# Editing a minibinder against chorismate lyase

The target was chorismate lyase from Nitrososphaerota.

Target sequence: MVVEIGKIAQTLLDTPVGYVEETLSSIIRKPVYLNVVEQNSLHDTRYVRKVIIGHGQFPILRAIVKFDSENLPREVMTGLLQKKESIGNILRKNNITTERHVVALNFDSTRKTVTRDYHILCRDSLWFEVSEEIRLDFLSACQNS

Starting binder: MKKVQIILKNEDGRLVIKIIDFDDGRLDEAIISKIAEFAKEAENKPISESSLLAAMIDFLYDE

In silico complex, binder last:
């Protein structure tokens, strides 16, 4: 089991944009929920959005997403304002191809977390800045229950 | 488990590996040796950041 947790983390990190929920659900063999916990306009057209993906009482993945509505197509903003779906799912449903550009990847052995900072670009235009935190202890707990 | 952070960054096409030890400020020789192994392998073959982090997680992670 311990030998596999890093491989499981790798599977999540290598997951294409838009498939994180399905991949996480497949890993733990249980359904996952996605909650948009917060989405606020900070200043003018800039937004910060906080998302949790989890199962039961375990918030396995937390994400902070920053975007500027002036940089996004109307159909993408419409999806974001519904506060129901991940940015990846919104992009996939609108048939929008993007690139993920990883800025930093971090493992904290005390917190048992993997964090990832990345940018989502569409044709070299910056659309989203994302900070993700994955609780490996919660992931393991869900997988084994 | 050792109280460490492993941070991987891509800077100008180079993989930068940073280790932060939260205990008494001394790095474990086994951790340093393991990182040196990965750095040597990366010189000869492309190694993805996710696969390197996965290996470090499996090396460091305990129950």

All structures and binding outcomes here were predicted by computer, and none was measured.

## The binder's C-terminal end and first strand

Variant 1 made the edits L60Y and D62T. Binder L60, in the second helix, had rested against target F107, while D62 in the tail had no lasting partner. The predicted effect was negative, so the starting binder remained the parent sequence. Y60 only grazed target F107, and although the T62 backbone hydrogen-bonded to target K112, binder K2 lost its bond to target S109. Tyrosine may have fitted less neatly than leucine, but neither edit was tested alone.

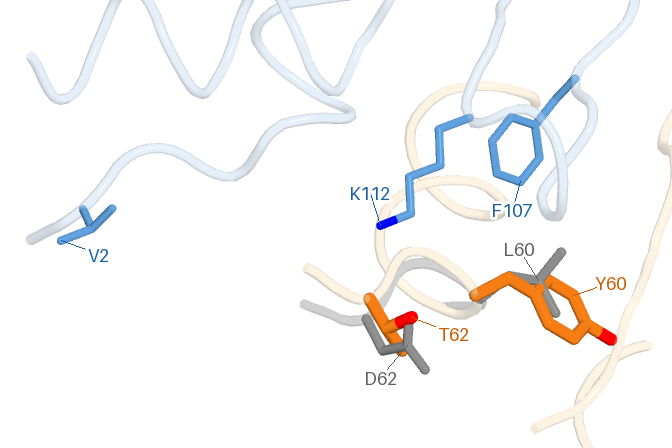
L60Y and D62T near target V2, F107 and K112, with old side chains gray, new ones orange and target residues blue. Each close-up shows one of several predicted models, with close polar atoms joined by dashes; the description keeps to bonds found in a majority of the models.

Variant 2 combined Q5R, A54H, D62K and E63W. Binder Q5, in the first strand, had hydrogen-bonded to target D108, and A54, in the second helix, had lain against target G6 and Q10. The two tail residues had made little contact. This was a far poorer predicted binder, with no reliable bound arrangement. One possible cause was histidine crowding the close approach that alanine allowed to the target helix.

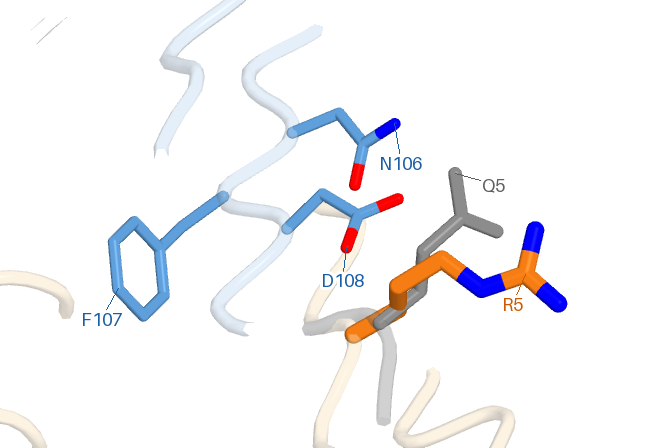
Q5R beside target N106, F107 and D108.

Variant 3 introduced I6V and F22L. Binder I6 had both paired its backbone with target F107 and packed against it, while loop residue F22 had brushed target D108. The variant outperformed in silico and became the parent sequence. V6 kept the backbone bond without the packing, L22 lightly touched target D108 and T110, and binder D62 gained a backbone bond to target K112. Other packing was lost, so the contacts did not readily explain the gain.

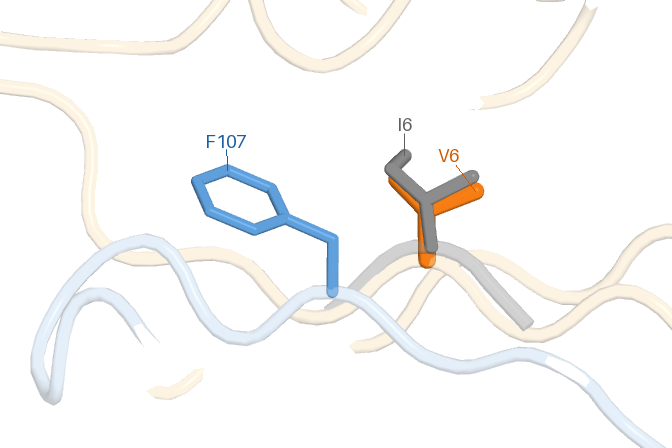
I6V opposite target F107.

Variant 4 carried L8G, E49K, D58S and Y61E. Binder L8 had paired its backbone with target L105. On the binder's second helix, E49 had grazed that same leucine, D58 had met target E4 and G6, and Y61 had nestled among target I5, F107, K112 and L136. The predicted effect was strongly negative, and the binder could not be placed with confidence. Glycine may have loosened the strand just as the helix lost its aromatic contact.

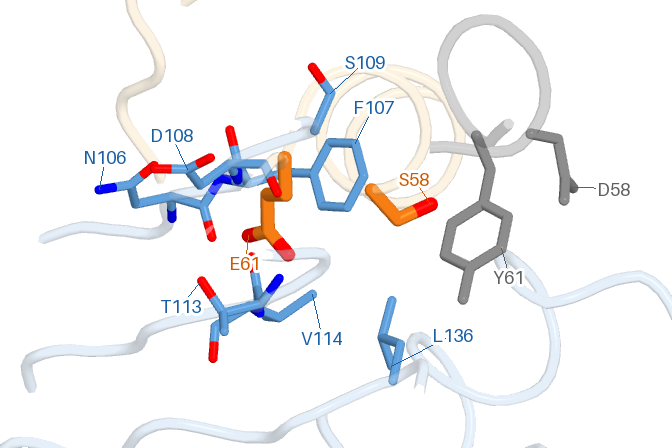
Y61E and D58S, overlaid on the parent's pose, near target F107, S109, V114 and L136.

Variant 5 joined Q5E, L8V and N10V with Y61E. The three strand residues had hydrogen-bonded to target N106, L105 and V103, respectively, and Y61 had occupied the patch around target F107. The set was predicted to be harmless but no better, and was not kept. E5 and V8 preserved their bonds, whereas V10 did not. E61 gave up target F107 and L136 but formed a salt bridge with target K112. Gains and losses may have cancelled.

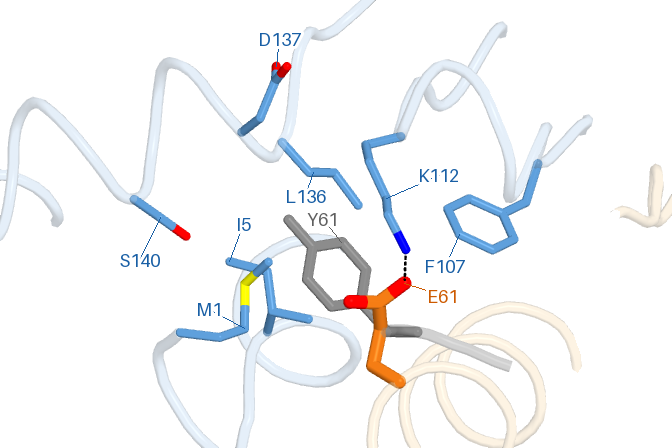
Y61E among target I5, F107, K112 and L136.

## The rim of the interface and the paired strands

Variant 6 made the edits M1S, R26E, F38L and E49Q. Of these binder residues, only E49 had reached the target, lightly, at L105. The edits were predicted to be helpful, and all passed into the parent sequence. Q49 skimmed target V102 and L105. A neutral amide may have suited those nonpolar neighbors better than a charge, although the more distant edits could equally have acted through the binder's fold.

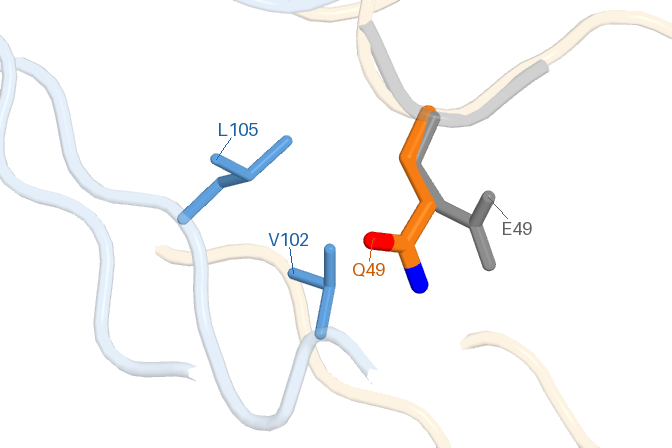
E49Q near target V102 and L105.

Variant 7 paired L8F with L60Q. Binder L8 had bonded to the backbone of target L105, and L60 had leaned on target F107. It underperformed by a wide margin in silico. F8 kept its bond, but Q60 lay against target S109 instead of F107, and binder K2 and V4 lost their hydrogen bonds to that serine. The polar glutamine, the bulky ring or both may have disturbed the strand pairing.

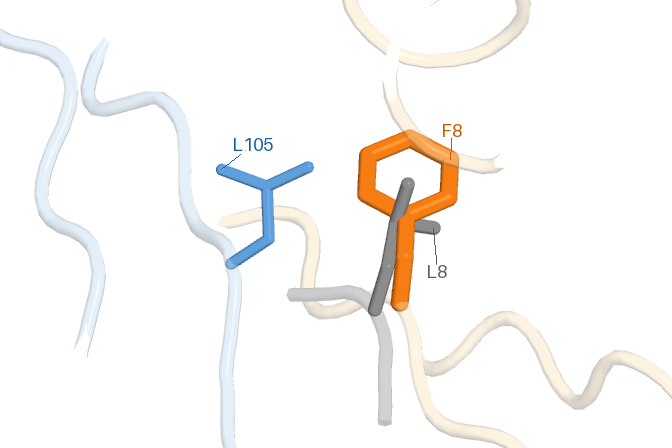
L8F opposite target L105.

Variant 8 introduced L8P and S51F. Binder L8 had paired with target L105, while S51 on the second helix had scarcely reached target Q10. The edits were predicted to be very harmful, and no dependable complex emerged. Proline lacks the amide hydrogen used in strand pairing, which made it the likelier culprit.

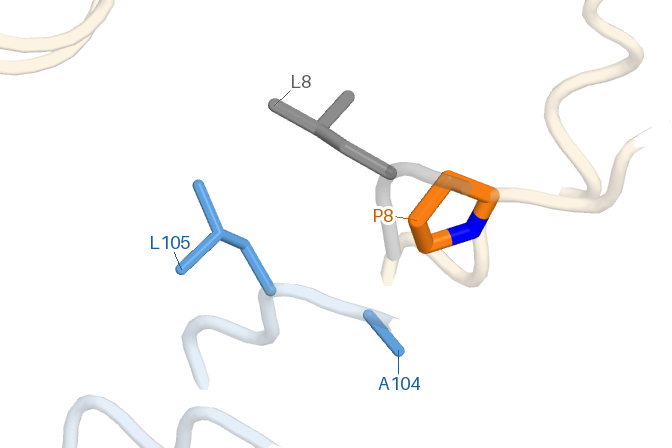
L8P, overlaid on the parent's pose, beside target A104 and L105.

## The binder's second helix and the neighboring strand

Variant 9 combined L8Y with L53S. Alongside the bond from binder L8 to target L105, helix residue L53 had pressed against target N106, F107 and V114. The result was a much poorer predicted binder whose position on the target was uncertain. Serine was probably too small and polar to cover that surface, and the large tyrosine may have added strain.

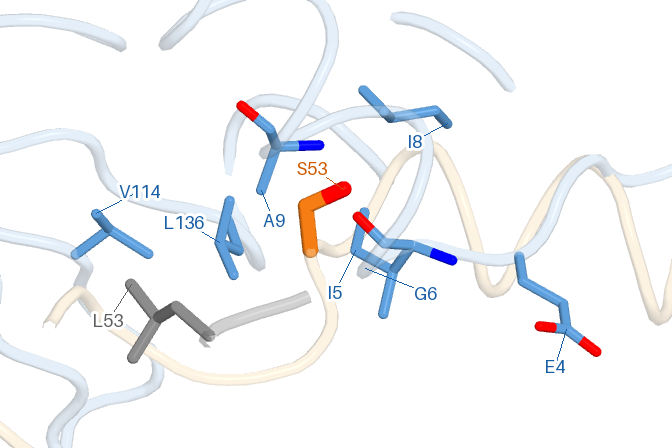
L53S, overlaid on the parent's pose, near target I5, G6, A9 and V114.

Variant 10 carried V4M, K9R, L60D and Y61F. In the binder's strand, V4 had bonded to target S109 and K9 had touched target A104. In its helix, L60 and Y61 had both contacted target F107. The predicted effect was large and negative. No trustworthy pose remained to inspect, but placing a charged aspartate against the target's aromatic ring was a plausible cause.

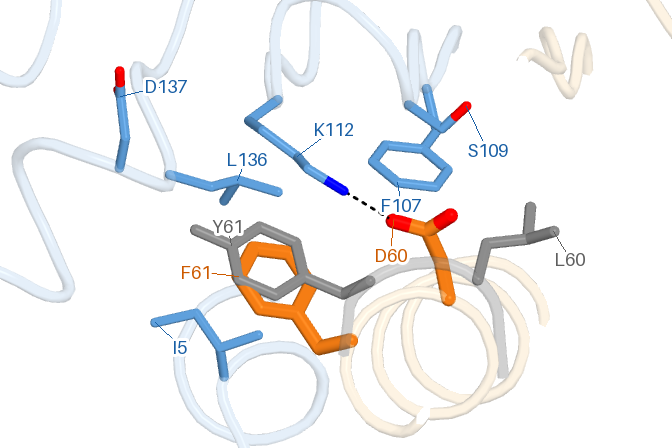
Y61F and L60D near target I5, F107, S109 and K112.

Variant 11 made the edits L53D and Y61E. Binder L53 had covered target N106, F107 and V114, and Y61 had covered target I5, F107, K112 and L136. The variant underperformed severely in silico, without a well-defined binding mode. Because Y61E had been tolerated in variant 5, suspicion fell mainly on the cost of burying aspartate at position 53.

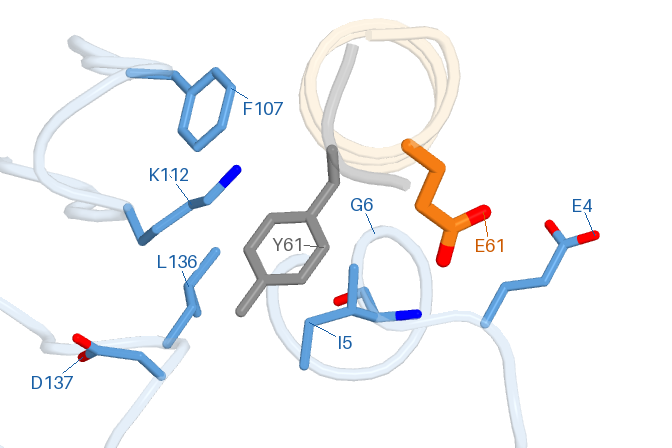
Y61E, overlaid on the parent's pose, with target I5, F107, K112 and L136.

Variant 12 paired K3E with A54M. Binder K3, just before the first strand, had brushed target S109 and T110, and A54 had sat against target G6 and Q10. The pair was predicted to be very harmful. Yet E3 hydrogen-bonded to target S109 and T110, and M54 extended its reach to target V3 and K7. Meanwhile binder K2, K9 and I57 lost contacts, suggesting that the longer methionine may have shifted the binder's seating.

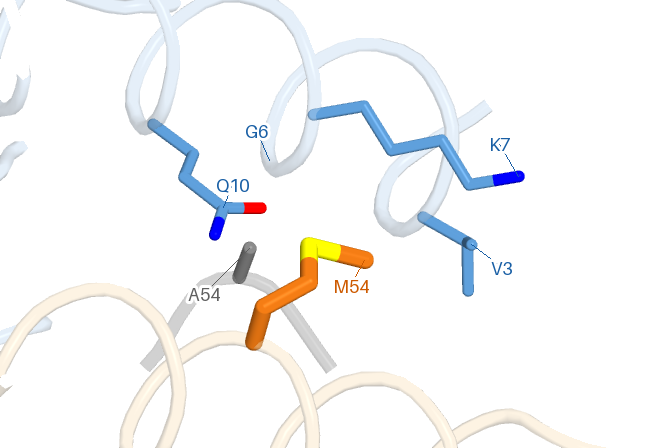
A54M against target V3, G6, K7 and Q10.

Variant 13 introduced L8F and Y61W, enlarging the binder residues that had paired with target L105 and filled the patch around target F107. It was a poorer predicted binder. Both new residues retained the old partners, but hydrogen bonds from binder Q5 to target N106 and from binder D58 to the backbone of target I5 disappeared. The extra bulk may have nudged those polar groups apart.

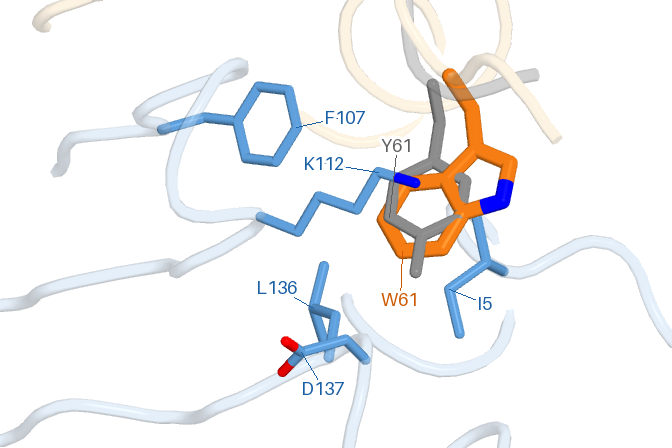
Y61W among target I5, F107, K112, L136 and D137.

Variant 14 combined K9R and A54T. Binder K9 had rested on target A104, and A54 on target G6 and Q10. The predicted effect was negative. R9 kept its contact and T54 added target A9, but binder I57 parted from target I5 and G6, and binder D58 lost its bond to target I5. As with histidine and methionine, a side chain larger than alanine seemed to hinder close helix packing.

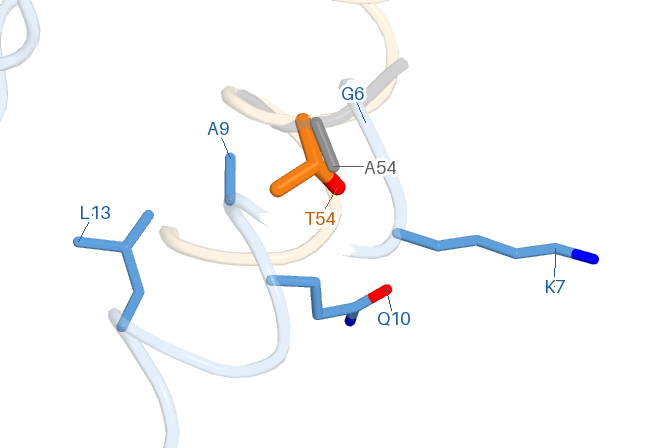
A54T beside target G6, A9, Q10 and L13.

Variant 15 carried I57M and E63M. Binder I57 had fitted against target I5, G6, F107 and L136, while terminal E63 had no stable contact. It greatly underperformed the parent sequence in silico. M57 reached target A9 and V114 but left L136, and binder Y61 lost target K112 and L136. Flexible methionine probably failed to reproduce the compact shape of isoleucine, though the tail edit could not be excluded.

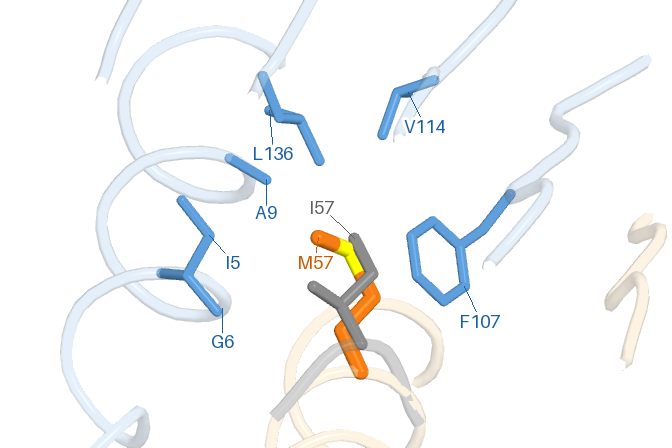
I57M among target I5, A9, F107, V114 and L136.

## The contacts around target L105 and K112

Variant 16 made the edits L8V, K9R, P46G and Y61E. Binder L8 and K9 had met target L105 and A104, loop residue P46 had no steady partner, and Y61 had touched target I5, F107, K112 and L136. Together the edits were predicted to be harmful. The strand contacts persisted, and E61 formed a salt bridge with target K112 but lost target L136. The charge pair may not have repaid the missing ring, and glycine may have slackened the loop.

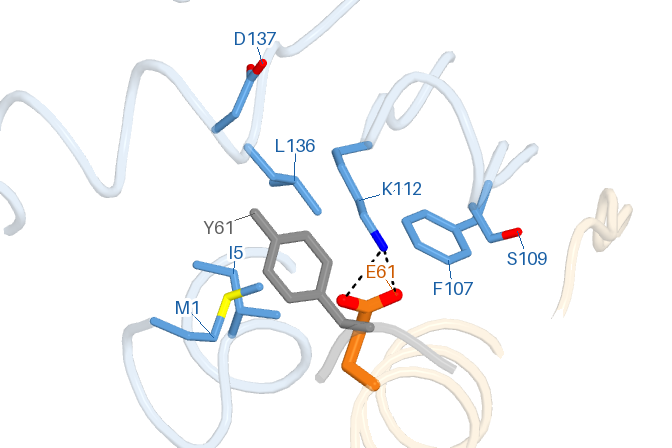
Y61E near target I5, F107, K112 and L136.

Variant 17 paired L8W with S51H. Binder L8 had bonded to target L105, and S51 had grazed target Q10. A far poorer predicted binder resulted. Both contacts survived, but binder K9 left target A104, and binder Q5 and D58 lost the same hydrogen bonds as in variant 13. That repetition suggested that a large ring at position 8 could unsettle other parts of the interface.

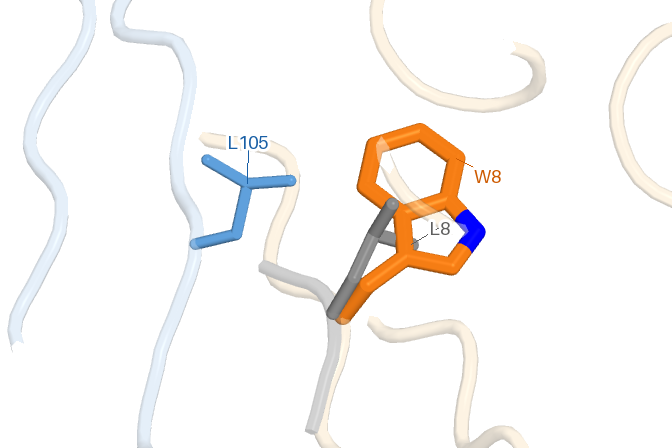
L8W opposite target L105.

Variant 18 introduced L8V and E63Q. Binder L8 had paired with target L105, while E63 had held no steady contact. The predicted effect was positive, and this became the parent sequence. V8 retained the backbone bond and Q63 stayed free. Binder K3 and L22 now rested on target T110, and binder L53 on target L105. Valine's preference for strands may have steadied the pairing, although removing a charge from the tail could also have contributed.

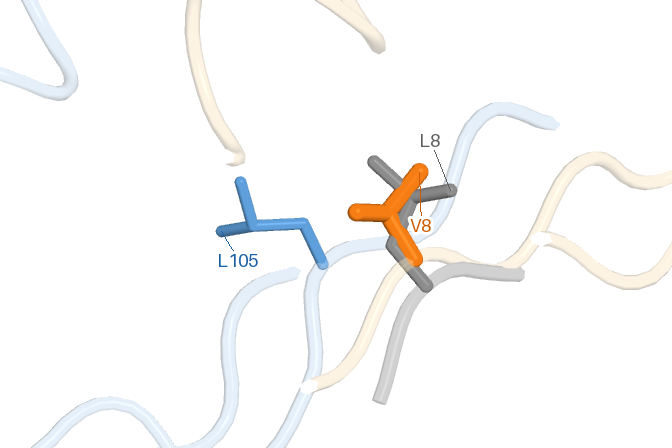
L8V opposite target L105.

Variant 19 combined I17V, L27P, Y61E and D62S. Binder I17, in the second strand, and loop residues L27 and D62 had lacked stable target contacts. Y61 had packed among target I5, F107, K112 and L136 and hydrogen-bonded to target K112 and D137. The variant underperformed in silico and was set aside. E61 held only target K112, through packing and a salt bridge, and binder I57 lost target I5. The charge pair probably could not replace tyrosine's broad contact, though the other edits may have affected the fold.

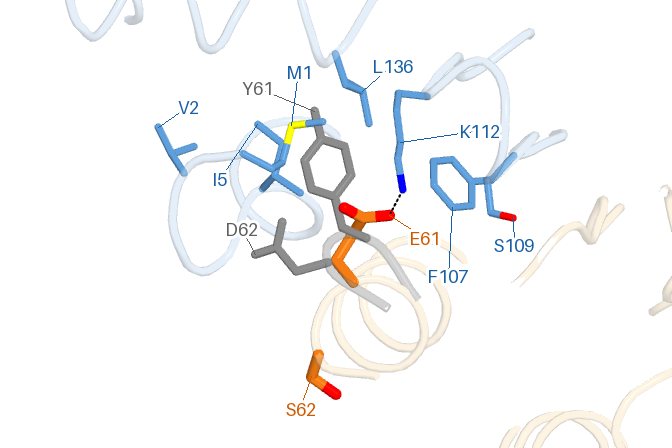
Y61E and D62S near target I5, F107, K112 and L136.

## The whole interface

Variant 18 was the best design, a far better predicted binder than the starting sequence. It carried M1S, I6V, L8V, F22L, R26E, F38L, E49Q and E63Q.

Final binder: SKKVQVIVKNEDGRLVIKIIDLDDGELDEAIISKIAELAKEAENKPISQSSLLAAMIDFLYDQ

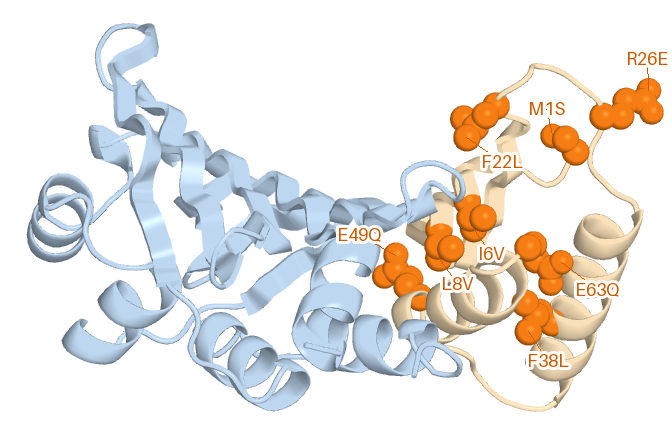
The final complex, with the target pale blue, the binder pale orange and side chains that differ from the start as orange spheres.

The predictions favored a binder that paired one strand with the target's sheet and laid a helix over the adjacent nonpolar surface. Binder positions 4, 6 and 8 supplied backbone bonds to target S109, F107 and L105, and the best design had valine at each. Every variant with glycine, proline or an aromatic residue at position 8 was a poorer predicted binder, though these always came with other edits.

On the binder's helix, the predictions favored leucine at 53 and 60, isoleucine at 57 and tyrosine at 61, all gathered around target F107, with a small alanine at 54 facing target G6. Binder S50 and D58 added hydrogen bonds to target D14 and to the target backbone at I5 and G6. The modelled results argued against polar or charged residues at 53 and 60, added bulk at 54 and methionine at 57. Trading Y61 for a salt bridge to target K112 never came with a predicted gain.